Engineer: The target is a bacterial precorrin-2 dehydrogenase: MGLMLELQPSLGPVLVVGGGKVALRKARAAAEAGFAVTVVAPHIASEFEALGVRCIERPVEERDLDDAAIVFACTNDREVNRQVGAWARARRLPVVVADSPEESTAFSPAIHRDGDLVVGVATNGASPRLAQHVRDRIAAAIGTGWASRVERARRERQRGTGRVEEEAE

The starting design is a 72-residue minibinder: LRRLIRELREAVERGDEDAAYRILVEMDRELERNADSPRGRRKLNEVRQVLYDPDDEWDNARDFAEAIRDFS

A model of the two together, with the target as the first chain:
Amino acid sequence: MGLMLELQPSLGPVLVVGGGKVALRKARAAAEAGFAVTVVAPHIASEFEALGVRCIERPVEERDLDDAAIVFACTNDREVNRQVGAWARARRLPVVVADSPEESTAFSPAIHRDGDLVVGVATNGASPRLAQHVRDRIAAAIGTGWASRVERARRERQRGTGRVEEEAE
Amino acid sequence: LRRLIRELREAVERGDEDAAYRILVEMDRELERNADSPRGRRKLNEVRQVLYDPDDEWDNARDFAEAIRDFS
């Protein structure tokens, strides 16, 4: 069984090990979520330039994990992915090892997002395709328009609590 | 494997998600049986990254099909 949490960017930076298409998607998602991202790989695709993330073109080293709060091992080299997974586990860092669920301590859920509303579907690694199918059915069932509803709820909570200004803190 | 690569590209071109994922599963099995070389193991790794990631799964399969040519 897994534990579902929404991690906040204040946790720290995301390390993405890999420079190809899978790594790009992970880096983009983390950057869009507001995390600082560092990408490390011997060869990094030019598409990473548009993301505004930190790119380091060399093989990954153990010290690269020292600042990371979350790790993605997304290379096309089984041994590199295994090693990064081992380094992350030794540090008790959450790690997704893209080619090996058994080496991972975190799994990417299937995500549906509507503004600040987020729905994640996880199957504890049993079936990514089933997770996507269920995610799509939930998205269809709840419809659109949640971004504005969530934003209204946020404004009402701030008004009701009396804590609406940073200076009052 | 060349047959599976061609079939994968064809399934992606016609938008047949179910066929694409069945083909990827078959590629995984064939590569596992025959992945004695570093190149073969890299391809197995790449197929598994697509199969195990539910996020943007269709885009990953499409990008993989475009990137993969053959193993010769």

How does it sit on the target?

Analyst: It has no reliably predicted position. All the structures and binding effects here come from computation rather than measurement.

Engineer: Take that design as the baseline, and imagine a candidate differing only by Asn45→Ser. How does its predicted affinity compare?

Analyst: It is far higher, so this becomes the baseline. The binder now docks, with Ser45 in helix 3 resting against the target's Asn76 and Asp99 and hydrogen-bonding to Asp99 and the Thr75 backbone. A compact side chain probably fits these target loops better.

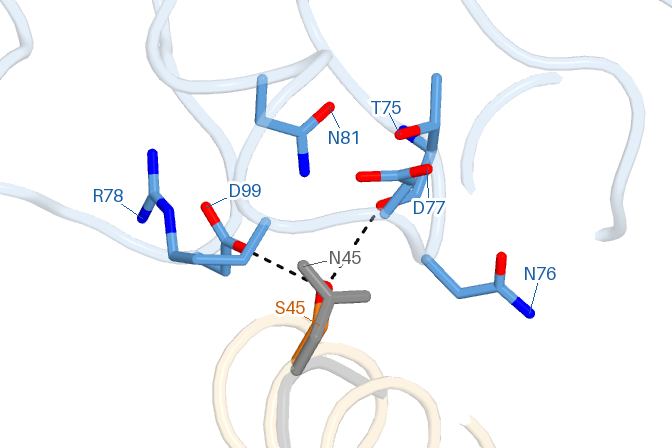
Asn45→Ser, with the old side chain gray, the new one orange, and target residues including Thr75, Asn76 and Asp99 blue. Only one of the repeated predictions is pictured each time, with dashes for its possible hydrogen bonds; a bond that most other predictions lack is treated as absent in the text.

Engineer: Is Arg41→His/Arg42→Leu/Tyr52→Phe tolerated without loss of predicted affinity?

Analyst: No, predicted affinity falls sharply, and the docking becomes uncertain. In the baseline's helix 3, Arg42 lies against target Asn76 and Tyr52 against target Asp99 and Pro101, while Arg41 has no consistent partner. Losing polar groups beside polar loops may hurt, but no mutation can be singled out.

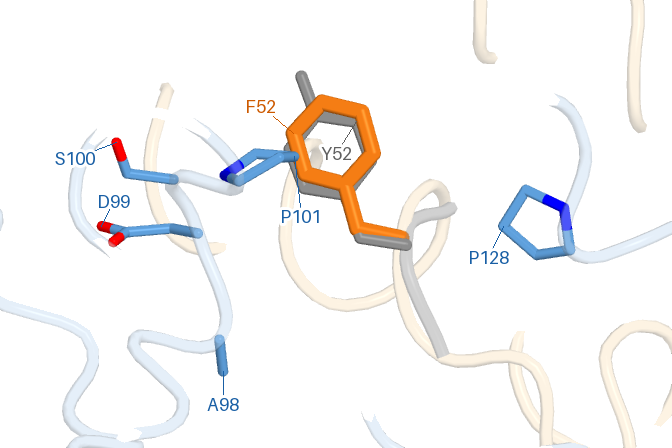
Tyr52→Phe near target Asp99 and Pro101.

Engineer: I'm deciding whether to order Gln49→Glu/Asn60→Thr. Is it expected to bind better or worse than the baseline?

Analyst: Far worse in the prediction, with no dependable placement. Gln49 in helix 3 normally fits against target Cys74, Ala98 and Asp99 and hydrogen-bonds to the Thr75 backbone. Asn60 in helix 4 hydrogen-bonds to target Arg25. Glutamate may repel Asp99, and threonine may not reach Arg25.

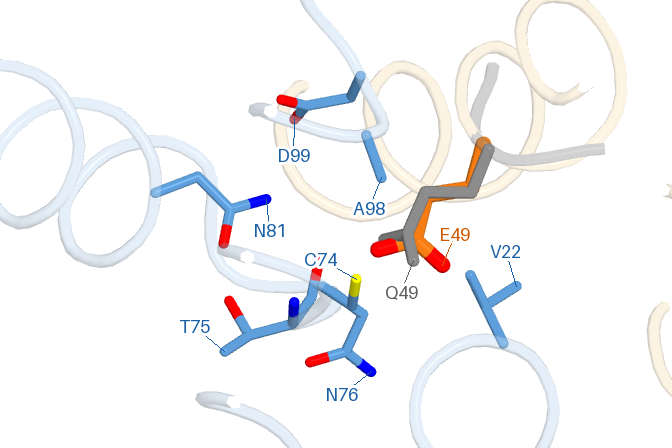
Gln49→Glu near target Cys74, Thr75, Ala98 and Asp99.

Engineer: Is predicted binding gained or reduced with Glu57→Val/Asp63→Asn?

Analyst: Reduced. Both sit in helix 4. Val57 keeps contact with target Gln132 and adds a backbone hydrogen bond to it, and binder Asp55 gains one to target Arg135. Asn63 still meets target Lys21 but loses the salt bridge to Arg25, which also parts from binder Asp59. Removing negative charge beside basic residues plausibly outweighs the gains.

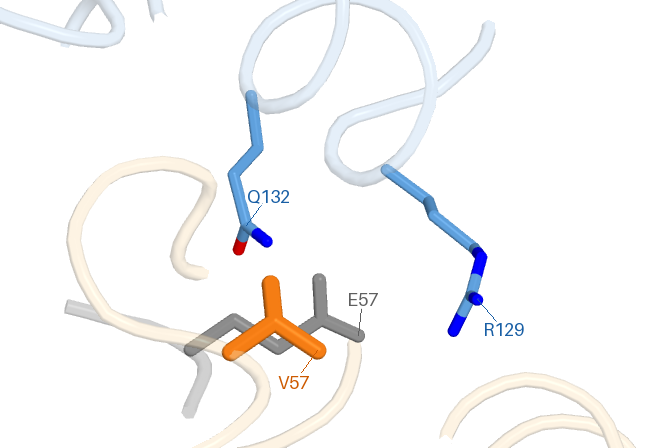
Glu57→Val near target Arg129 and Gln132.

Engineer: Does modelled binding get worse or better with Tyr52→Met/Glu57→Lys?

Analyst: Worse, most likely. Met52 keeps target Pro101 but loses Asp99. Where Glu57 rests against target Gln132, lysine only grazes it and Arg135, perhaps repelled by nearby arginines. Binder Asp59 also loses its contact, and Asp63 its salt bridge, with target Arg25.

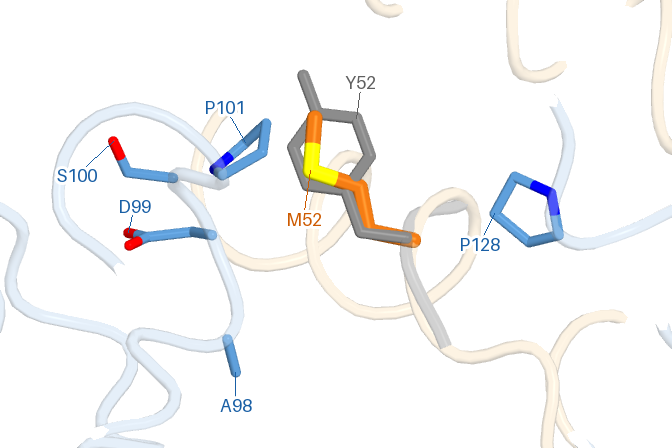
Tyr52→Met near target Asp99 and Pro101.

Engineer: Suppose the only mutation is Ser45→Thr. How does affinity compare?

Analyst: It is predicted to be roughly unchanged, so serine stays. Threonine keeps the packing against target Asn76 and Asp99 without serine's hydrogen bonds, suggesting that fit matters more here than those bonds.

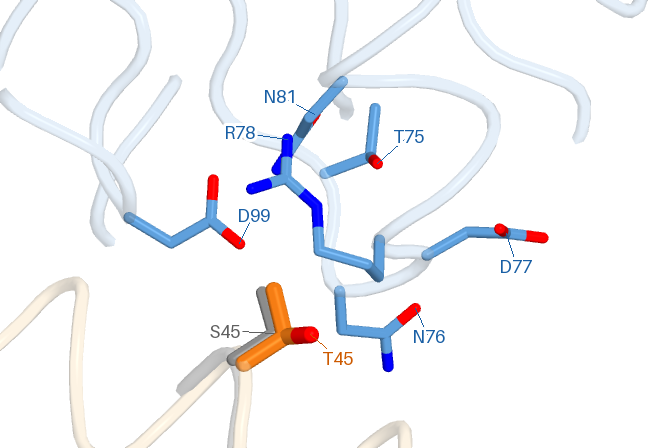
Ser45→Thr near target Thr75, Asn76 and Asp99.

Engineer: Is Glu46→Lys/Glu57→Lys tolerated?

Analyst: No, much of the computed affinity is lost. Lys46 in helix 3 touches target Asn76 without glutamate's hydrogen bond, and Lys57 leaves target Gln132. Binder Ser45 disengages from target Thr75 and Asn76, and binder Asp55 loses its hydrogen bond to the target's Ile111 backbone. A new salt bridge from binder Asp53 to target Arg25 apparently cannot compensate.

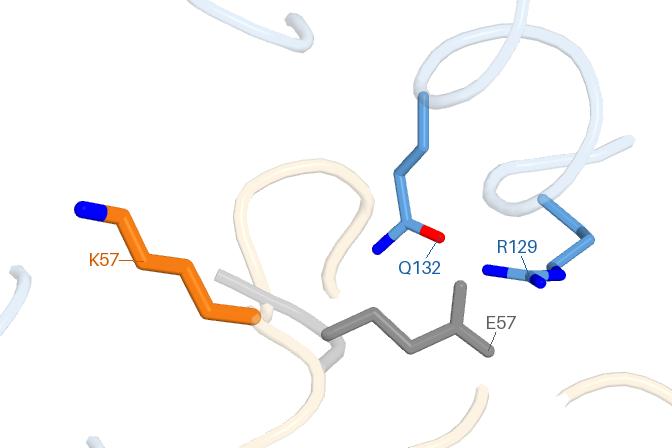
Glu57→Lys near target Arg129 and Gln132.

Engineer: If I order Asp63→Tyr, should I expect better or worse binding?

Analyst: Worse; predicted binding drops. Tyrosine merely brushes target Lys21 and gives up the Arg25 salt bridge. Binder Asp59 and Asp55 also lose target Arg25 and Ile111, respectively. This lone mutation suggests that a small acid suits the basic patch better than a bulky ring.

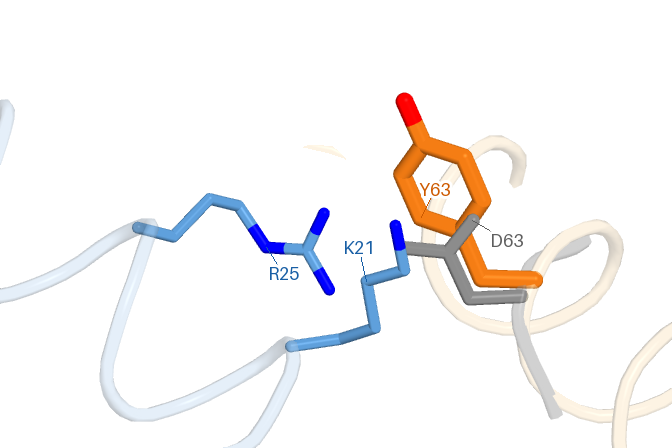
Asp63→Tyr near target Lys21 and Arg25.

Engineer: Is computed binding gained or reduced with Arg42→Glu/Ser45→Val?

Analyst: Gained, and both mutations enter the baseline. Glu42 lies against target Asn76, as arginine does. Val45 gives up serine's hydrogen bonds, keeps target Asn76 and Asp99, and adds Arg78. Snugger packing may help, as may negative charge in Arg78's vicinity, but their effects cannot be separated.

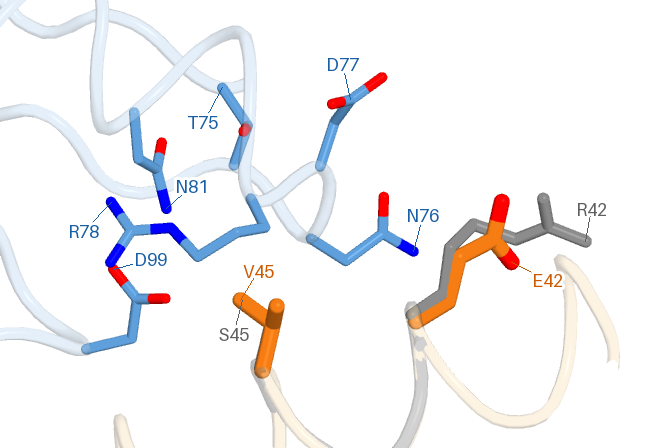
Arg42→Glu/Ser45→Val near target Asn76, Arg78 and Asp99.

Engineer: Does Tyr21→Gly/Gln49→Ala make predicted binding worse or better?

Analyst: Far worse, most likely. Glycine removes the helix 2 ring that leans on target Arg129, and binder Glu17 loses its salt bridge to that arginine. Ala49 reaches only target Ala98, abandoning Cys74, Thr75 and Asp99. The shortened side chains probably leave gaps at separate patches.

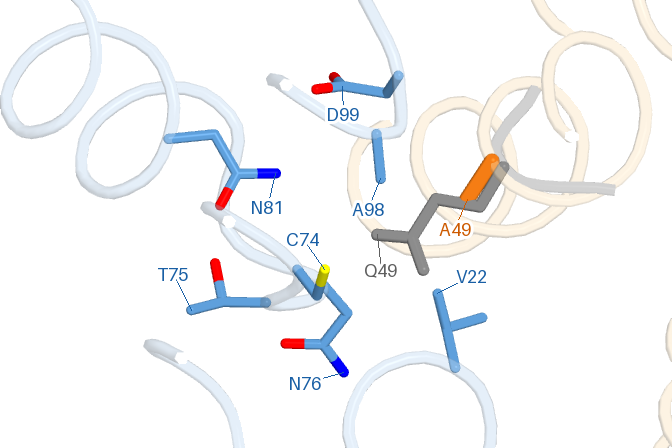
Gln49→Ala near target Cys74, Thr75, Ala98 and Asp99.

Engineer: Picture a candidate with Leu1→Met/Tyr52→Asn/Asp55→Gln. How does it compare?

Analyst: Its predicted affinity is higher, making it the baseline. In the loop after helix 3, Gln55 stays against target Ile111, hydrogen-bonds to its backbone, and replaces a salt bridge to Arg135 with a hydrogen bond. Asn52 keeps target Pro101 but not Asp99, and neither residue at position 1 makes lasting contact. Binder Glu17, Pro54 and Glu57 lose interactions with target Arg129, Ser108 and Gln132, respectively. Glutamine's longer reach and amide may explain the gain, though that mutation is not isolated.

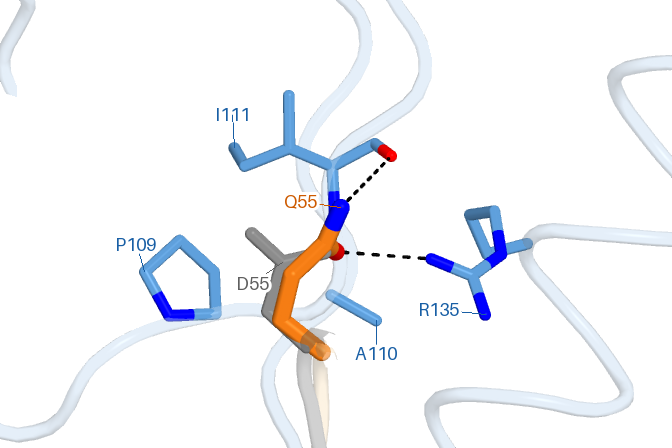
Asp55→Gln near target Ile111 and Arg135.

Engineer: Is Asp63→Glu tolerated without a loss?

Analyst: No, modelled affinity falls. Glutamate keeps both the contact with target Lys21 and the salt bridge to Arg25, so the contacts don't explain it. Charge alone seems insufficient here.

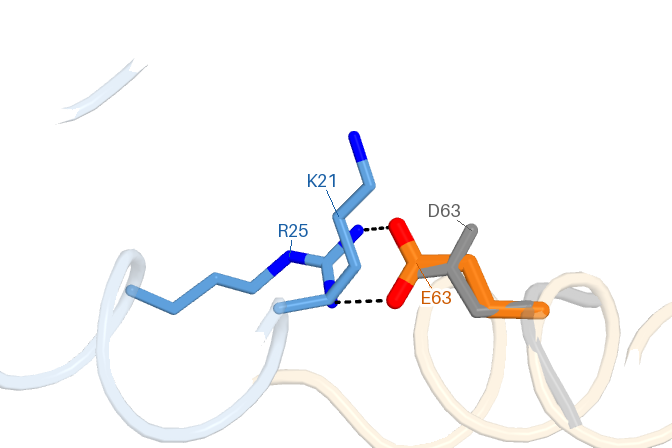
Asp63→Glu near target Lys21 and Arg25.

Engineer: I'm considering ordering Glu42→Asp/Val45→Ile/Arg48→Phe. Better or worse than the baseline?

Analyst: Far worse for predicted binding. Locally little changes: Asp42 still meets target Asn76, Phe48 in helix 3 still meets Asp99, and Ile45 adds Asp77 to valine's partners. Farther away, binder Asp18 and Tyr21 lose target Arg129, and Gln55 loses its bond to target Ile111, although binder Glu17 gains hydrogen bonds to target Ser127 and the Arg129 backbone. Added bulk may shift the binder, and phenylalanine may suit acidic Asp99 less than arginine does.

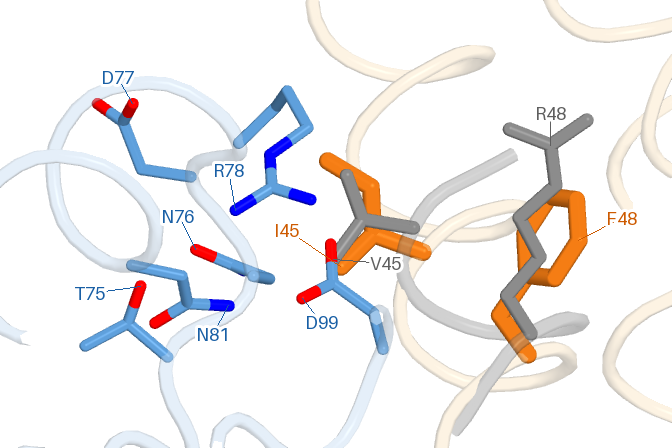
Val45→Ile/Arg48→Phe near target Asn76, Asp77, Arg78 and Asp99.

Engineer: Is predicted binding gained or reduced with Glu17→Lys/Gly40→Val/Asp59→Glu?

Analyst: Neither; it is about the same, and the baseline stands. Position 17 in helix 2 loses only a glancing contact with target Arg129, and position 40 in helix 3 has no regular partner either way. Glu59 in helix 4 preserves an acid against target Arg25.

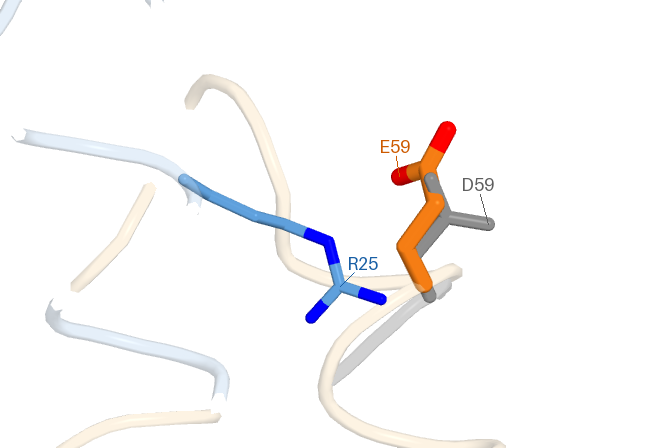
Asp59→Glu near target Arg25.

Engineer: Does modelled binding get worse or better with Glu46→Asp/Gln49→Ser/Gln55→Leu?

Analyst: Much worse, most likely. Asp46 loses the hydrogen bond to target Asn76 and scarcely reaches it. Ser49 retains target Ala98 but not Cys74 or Asp99. Leu55 only skims target Ile111 and Arg135, lacking glutamine's hydrogen bonds. Reach and polarity probably both matter.

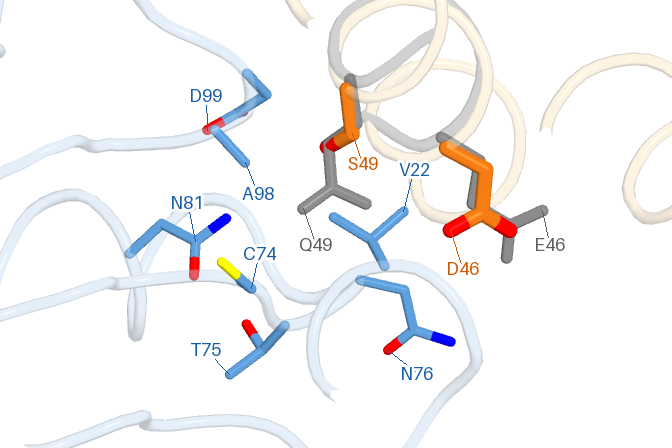
Glu46→Asp/Gln49→Ser near target Cys74, Asn76, Ala98 and Asp99.

Engineer: Which design comes out best overall?

Analyst: The one carrying Leu1→Met/Arg42→Glu/Asn45→Val/Tyr52→Asn/Asp55→Gln. It has a confidently modelled interface and is predicted to bind far better than the start. Its sequence is: MRRLIRELREAVERGDEDAAYRILVEMDRELERNADSPRGREKLVEVRQVLNDPQDEWDNARDFAEAIRDFS

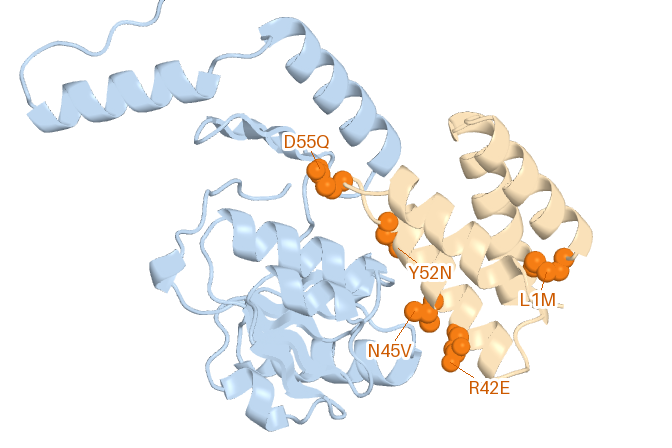
The final complex, with the target pale blue, the binder pale orange, and side chains that differ from the start as orange spheres.

Engineer: What does this target want from a binder?

Analyst: The predictions favor helix 3 lying against target Asn76 and Asp99, with a compact residue at binder position 45: serine, threonine or, best when paired with Glu42, valine. Around it they favor the long polar side chains of Glu46, Arg48 and Gln49, while position 52 can meet target Pro101 without a ring.

In the binder's loop, they favor Gln55 hydrogen-bonding to target Ile111 and Arg135. The target's basic residues are met largely by acids: binder Asp63 pairs with Arg25, Asp53 with Lys26, and Asp18 and Glu57 with Arg129. Binder Asn60 adds a hydrogen bond to Arg25, and Tyr21 rests against Arg129.

The clearest thing to avoid is replacing Asp63, even with glutamate. The predictions also disfavor candidates with lysine at 46 or 57, shortened side chains at 21, 46 or 49, an acid at 49, or large hydrophobic residues at 45, 48 or 55, though those warnings rest on combined mutations.